Interviewer: The target is a VOC domain-containing protein: MNLKLEAIIIPVADVDRAKKFYADTLGFRVDADLSRGGNSRIVQVTPPGSECSIQFGVGITPATPGTYQGTYLITTDIEATRADLVKRGVEVSEPYHFGPQGQTPGIDPQHTSYNSFLTFSDPDGNGWLIQEVKQRAPGR

The starting antibody Fv is: VH: EVQLVQSGAEVKKPGSSVKVSCKASGYTFTDNKLHWVRQAPGQGLEWIGEIYTGEPDANYNQKFKDRATLTVDKSTSTAYMELSSLRSEDTAVYYCARMVILGRVKKVKVIWGQGTLVTVSS VL: DIQMTQSPSSVSASVGDRVTITCKASQGIAKRLAWYQQKPGKSPKLLIYAAGNLASGVPSRFSDSGSGTDFTLTISSLQPEDFATYFCQQTFDKPRTFGGGTKVEIK

The predicted pose of the binder on its target:
Amino acid sequence: MNLKLEAIIIPVADVDRAKKFYADTLGFRVDADLSRGGNSRIVQVTPPGSECSIQFGVGITPATPGTYQGTYLITTDIEATRADLVKRGVEVSEPYHFGPQGQTPGIDPQHTSYNSFLTFSDPDGNGWLIQEVKQRAPGR
Amino acid sequence: EVQLVQSGAEVKKPGSSVKVSCKASGYTFTDNKLHWVRQAPGQGLEWIGEIYTGEPDANYNQKFKDRATLTVDKSTSTAYMELSSLRSEDTAVYYCARMVILGRVKKVKVIWGQGTLVTVSS
Amino acid sequence: DIQMTQSPSSVSASVGDRVTITCKASQGIAKRLAWYQQKPGKSPKLLIYAAGNLASGVPSRFSDSGSGTDFTLTISSLQPEDFATYFCQQTFDKPRTFGGGTKVEIK
């Protein structure tokens, strides 16, 4: 079996607002912005360096706008990434990591790969998680 | 403990300037945003602007853009709001504030300074 | 600028009453609305963020509803500590703008 994750659909209430956020604020490449007759619309954006894309539009998902949670983006430098997001006007969380007692405030002091996180939401409330990946696990 | 401590009350004459300080403690001051808001006596709240405390960059409400200046001193973890060409309608309590978004369980709080009364009288 | 119109400007109520405050935006702001409580001589206190999200430490008698342009703050059973002025704020666009406030007074 040879399957690849190609795209995910994010439910939004206002397509132009979402496009401005993902393309202009986050800097994702706009691949397409298409109408499919009537009131249908689909916009696709792709994070630079990724092969998986994000889609949003009108009439392309039954999900309630703003309810999508739990998707990860990765970075090699979470401190620089947080600073850039704050500068761009994104309401980004305080960093956190996991220690012996569970979720712990702050960046992992050792910068252990996979163990430092941020969260943010798009304008509709769809949630994103950013994870620091300094070195990929074997086979990744 | 996260705190924003502002400078004391000031009495100013029309045409002069005021500079209000906001000293932060209990968190990493740099690479965050601080907001400035004012409230005239018996009135609502009015957003003056915000400042990013890294490589500093400010956004102003257009109403104040020609008279307000937001700055930071990273070495003392202190933000400043200066308002020039003061008028009697600038009499207000001036606040600094920071929004804090916590972790995977989204909890939001806003930390406010105690406020600084600026009185502009002829 | 997005104008926030808040009503009523004041309400007289008794402990135990249900109080409803409305806020209207001059354009759609999705759920990007906050509610604040302010007591005399004190800094504002965040009650609700991004419409529907109760801030930390805020009692469950505070709730809101709305999306787009029309929003409502409800206090289900007014307590003595709830006599204050309440403001809405849109967080959708800059400049950030506030409603004119609603003073909740003891009857």

Designer: Every structure and outcome here is a computed prediction, with no lab measurement behind it.

Interviewer: Numbering each chain sequentially, what does light R32E in CDR-L1 do?

Designer: Computed binding drops sharply. The arginine forms a salt bridge with target E91, and with glutamate there the antibody has no reliable pose. Replacing an attraction with two facing negative charges is the likely cause, so arginine stays.

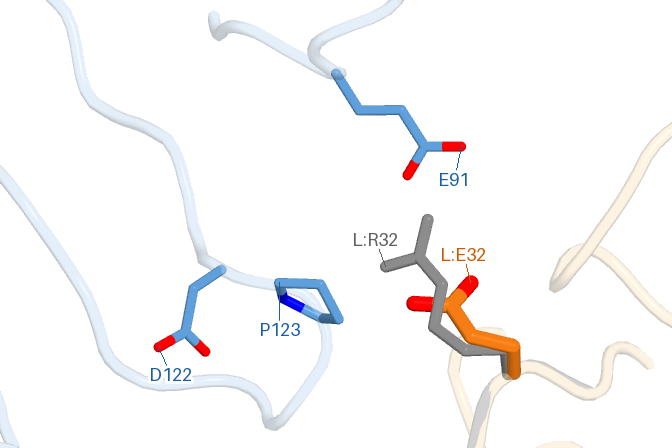
Light R32E overlaid on the earlier pose, with the old side chain gray, the new one orange and target E91, D122 and P123 blue. Only one of the repeated predictions is pictured each time, with dashes for its possible hydrogen bonds; the text counts only contacts that most of the models share.

Interviewer: What about heavy K106T, in CDR-H3?

Designer: It underperforms badly in silico. The lysine hydrogen-bonds to target S121, and threonine is probably too short to do the same. It also removes a positive charge, and the new pose is too uncertain to tell which loss matters.

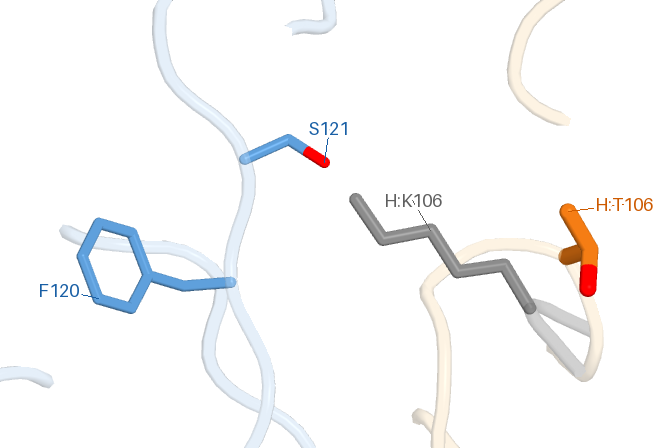
Heavy K106T beside target F120 and S121.

Interviewer: And heavy I101Y, in the same loop?

Designer: Predicted affinity is far lower. Isoleucine lies against target E91, V92 and S93, while its backbone hydrogen-bonds to that of target E94. The tyrosine design cannot be placed with confidence, perhaps because the large ring keeps the backbones apart. The starting sequence remains the best design so far.

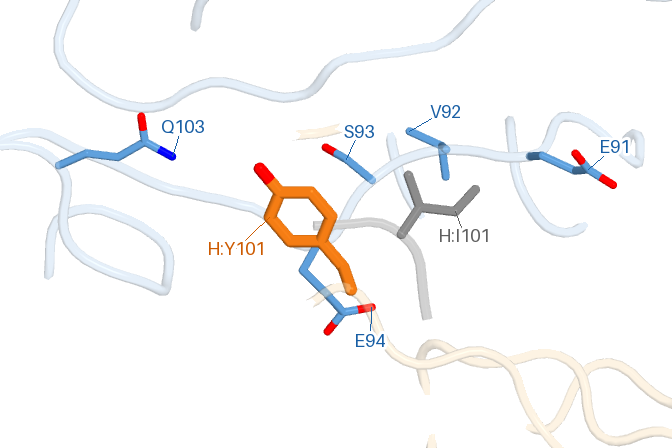
Heavy I101Y overlaid on the earlier pose, with target E91 through E94 and Q103.

Interviewer: How does heavy K33R, in CDR-H1, fare?

Designer: It comes out ahead in the prediction and is carried forward. Lysine rests against V86 on a target helix, whereas arginine hydrogen-bonds to the backbone of target V86 and K87. The charge is unchanged, so the gain plausibly comes from arginine's broad tip, which can reach neighboring carbonyl oxygens at once.

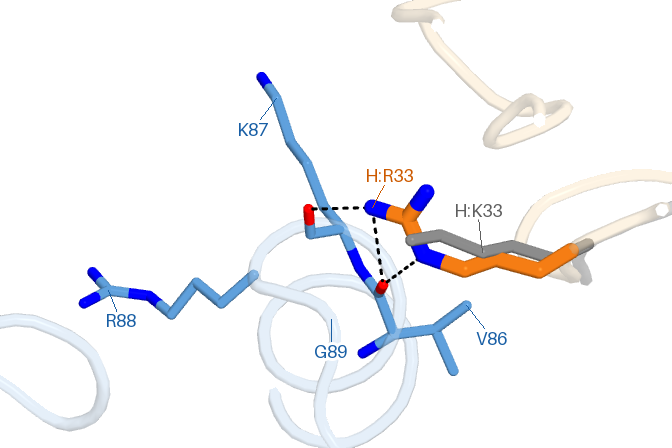
Heavy K33R with target V86, K87, R88 and G89.

Interviewer: On that background, what happens with heavy I101H?

Designer: It is predicted to weaken binding severely. Isoleucine's fit along target E91 to S93 gives way to no dependable pose. Histidine is smaller than tyrosine, so bulk may not be the whole problem: both are flat rings with polar atoms, where a branched aliphatic side chain seems to fit.

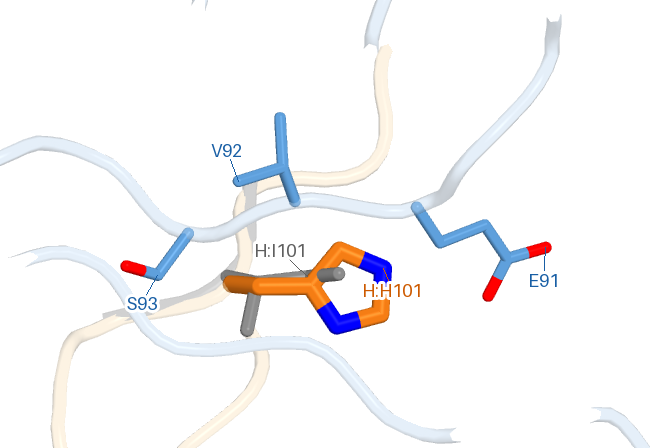
Heavy I101H next to target E91, V92 and S93.

Interviewer: What does heavy R33L do?

Designer: This design falls far behind in the prediction, with no trustworthy placement. Leucine's side chain cannot donate arginine's hydrogen bonds to the backbone of target V86 and K87. Since lysine also supports a pose, the position appears to need length and a positive tip. Arginine is kept.

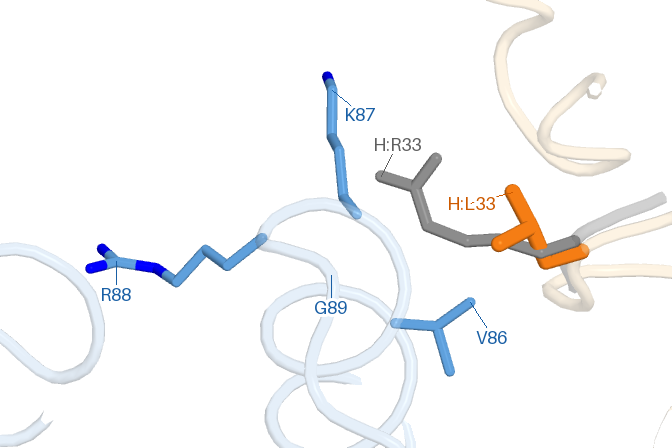
Heavy R33L with target V86 through G89.

Interviewer: Back in CDR-H3, how about heavy R104H?

Designer: Computed binding goes up, making this the best design so far. Arginine touches target Y96, and histidine keeps that contact while adding target P105. A compact ring may nestle better against those two strand residues, apparently enough to offset a lost hydrogen bond from the heavy G103 backbone to target T119.

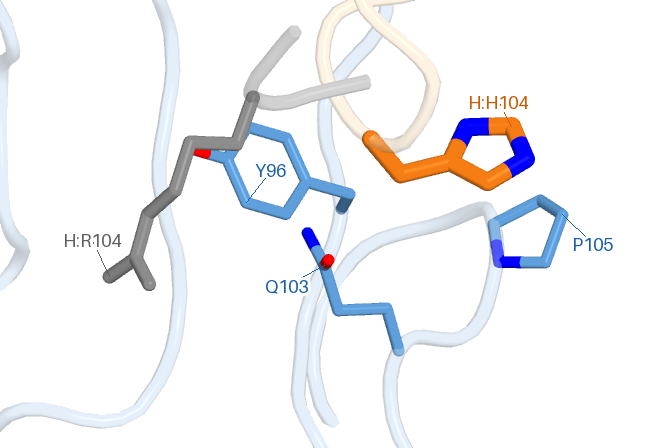
Heavy R104H with target Y96, Q103 and P105, the old binder overlaid on the new pose.

Interviewer: And heavy H104Y at that same position?

Designer: Predicted affinity is lower, so histidine stays. Tyrosine still meets target Y96 but trades target P105 for Q103. Of the three residues here, only histidine contacts the proline, which suggests that its particular size and fit matter more than simply having a ring.

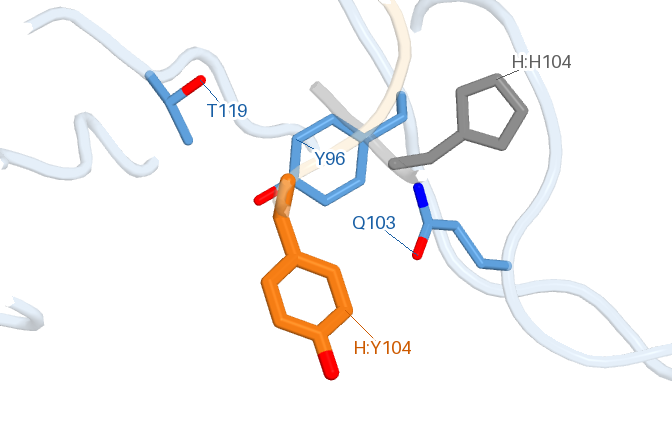
Heavy H104Y with target Y96, Q103 and T119, the old binder overlaid on the new pose.

Interviewer: What comes of light F92Y, in CDR-L3?

Designer: Computed binding is essentially unchanged, and the mutation is not kept. Both rings lean on R17 in a target helix. The tyrosine design adds a hydrogen bond to that arginine, but through its backbone, so the new hydroxyl has no evident role.

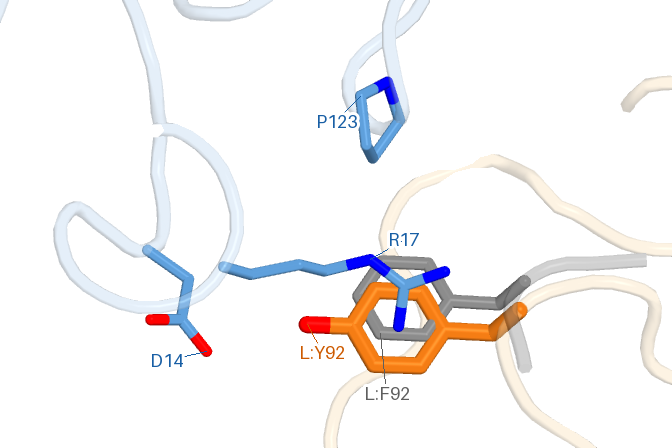
Light F92Y near target D14, R17 and P123.

Interviewer: How does heavy Y52R, in CDR-H2, compare?

Designer: It underperforms in silico by a wide margin. Tyrosine lies against target V86 and K87, while arginine leaves the complex without a convincing arrangement. It probably sacrifices a broad packing surface and brings a positive charge too close to target K87.

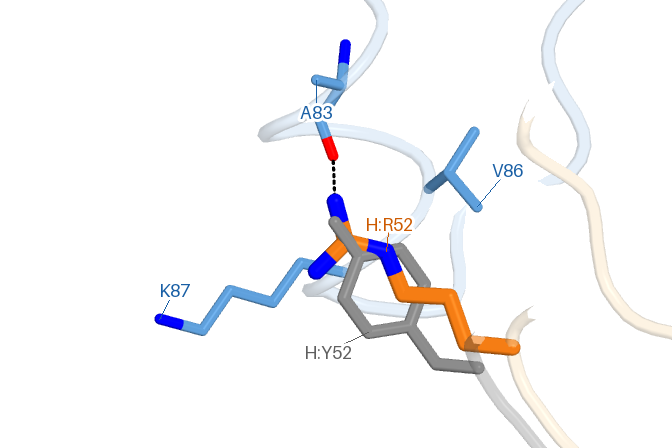
Heavy Y52R beside target A83, V86 and K87.

Interviewer: What about heavy D31N, in CDR-H1?

Designer: The prediction is about level, so aspartate remains. Both side chains touch target A83 and have nearly the same shape, suggesting that the negative charge contributes little there.

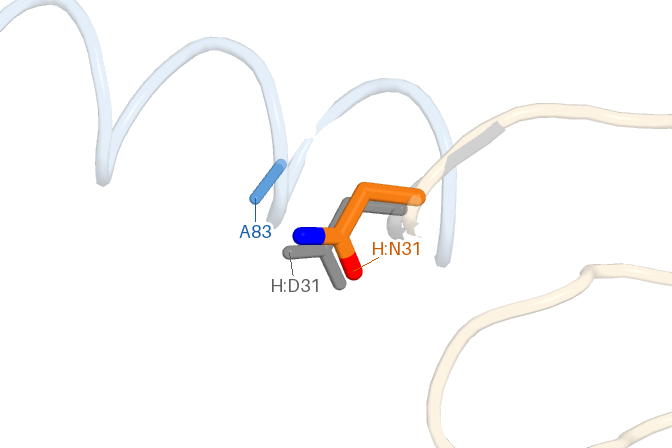
Heavy D31N with target A83.

Interviewer: And light F92M?

Designer: It is predicted to strengthen binding and becomes the best design so far. Methionine keeps the contact with target R17 and also reaches target P123. Elsewhere, the light G28 backbone gains a hydrogen bond to target R17, and light R32 gains hydrogen bonds to the backbone of target S121 and D122. A flexible side chain may let the light chain settle closer than either aromatic ring allows.

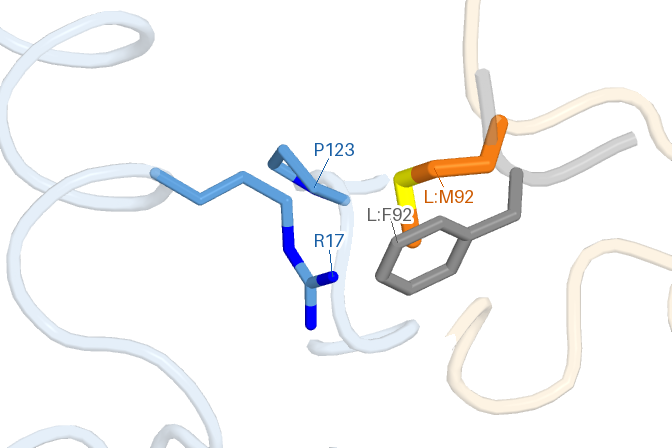
Light F92M with target R17 and P123.

Interviewer: What does heavy M99L, in CDR-H3, do?

Designer: Predicted affinity holds steady, and methionine is retained. Leucine sits against target E91 as methionine does, so either medium-sized hydrophobic side chain seems adequate.

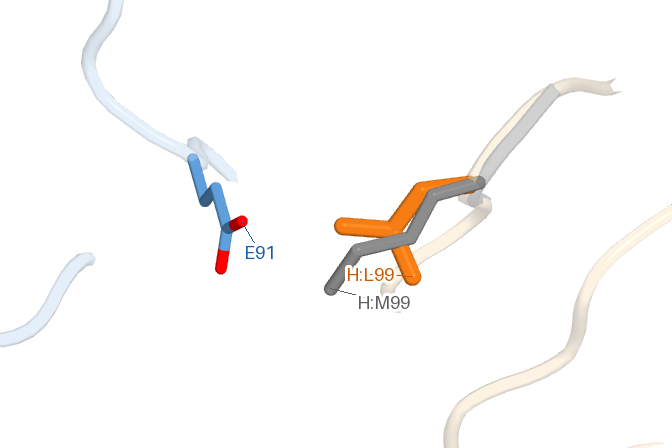
Heavy M99L next to target E91.

Interviewer: How about heavy N32R, in CDR-H1?

Designer: It roughly ties in silico and is not adopted. Asparagine hydrogen-bonds to target R82. Arginine instead forms a salt bridge with target E94 and presses against target R82, bringing like charges together. Meanwhile, heavy R98 is no longer close to target R82, and heavy V100 loses contact with target E94. The gains and losses may simply cancel.

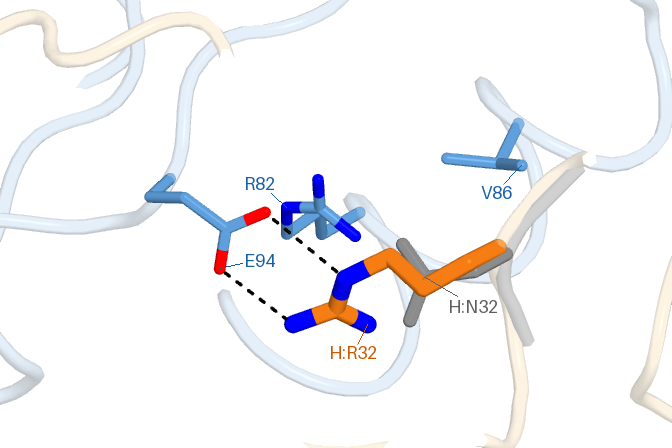
Heavy N32R with target R82, V86 and E94.

Interviewer: Which design is best overall?

Designer: The one combining heavy K33R/R104H with light F92M: VH: EVQLVQSGAEVKKPGSSVKVSCKASGYTFTDNRLHWVRQAPGQGLEWIGEIYTGEPDANYNQKFKDRATLTVDKSTSTAYMELSSLRSEDTAVYYCARMVILGHVKKVKVIWGQGTLVTVSS VL: DIQMTQSPSSVSASVGDRVTITCKASQGIAKRLAWYQQKPGKSPKLLIYAAGNLASGVPSRFSDSGSGTDFTLTISSLQPEDFATYFCQQTMDKPRTFGGGTKVEIK

Its predicted affinity is far higher than that of the starting design, though the modelled interface is only moderately confident.

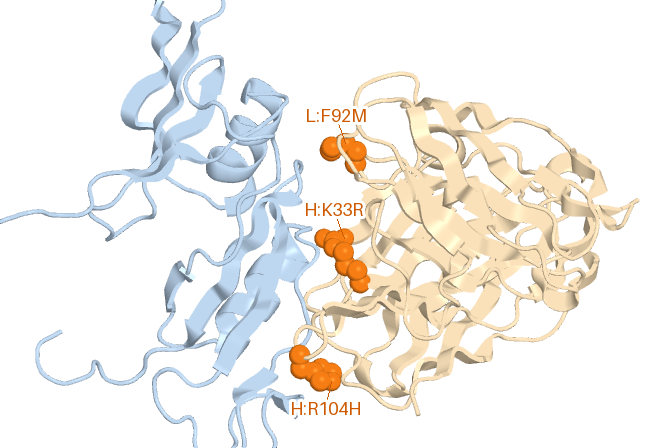
The whole final complex, with the target pale blue, the binder pale orange and side chains that differ from the start as orange spheres.

Interviewer: So what does this target want from a binder?

Designer: The predictions favor positive charges facing its acidic loop: light R32 and R96 at target E91, and heavy R98 at target E94. Along that loop they favor aliphatic packing, with isoleucine at heavy 101 and methionine or leucine at heavy 99. At target V86 and K87, they prefer arginine at heavy 33 for backbone hydrogen bonds and tyrosine at heavy 52 for packing. A compact histidine at heavy 104 suits target Y96 and P105, and a flexible methionine at light 92 suits target R17 and P123.

Heavy 31 and 32 tolerate the mutations tried. The predictions argue against an acid at light 32, polar rings at heavy 101, leucine at heavy 33, arginine at heavy 52, tyrosine at heavy 104 and replacing lysine with threonine at heavy 106.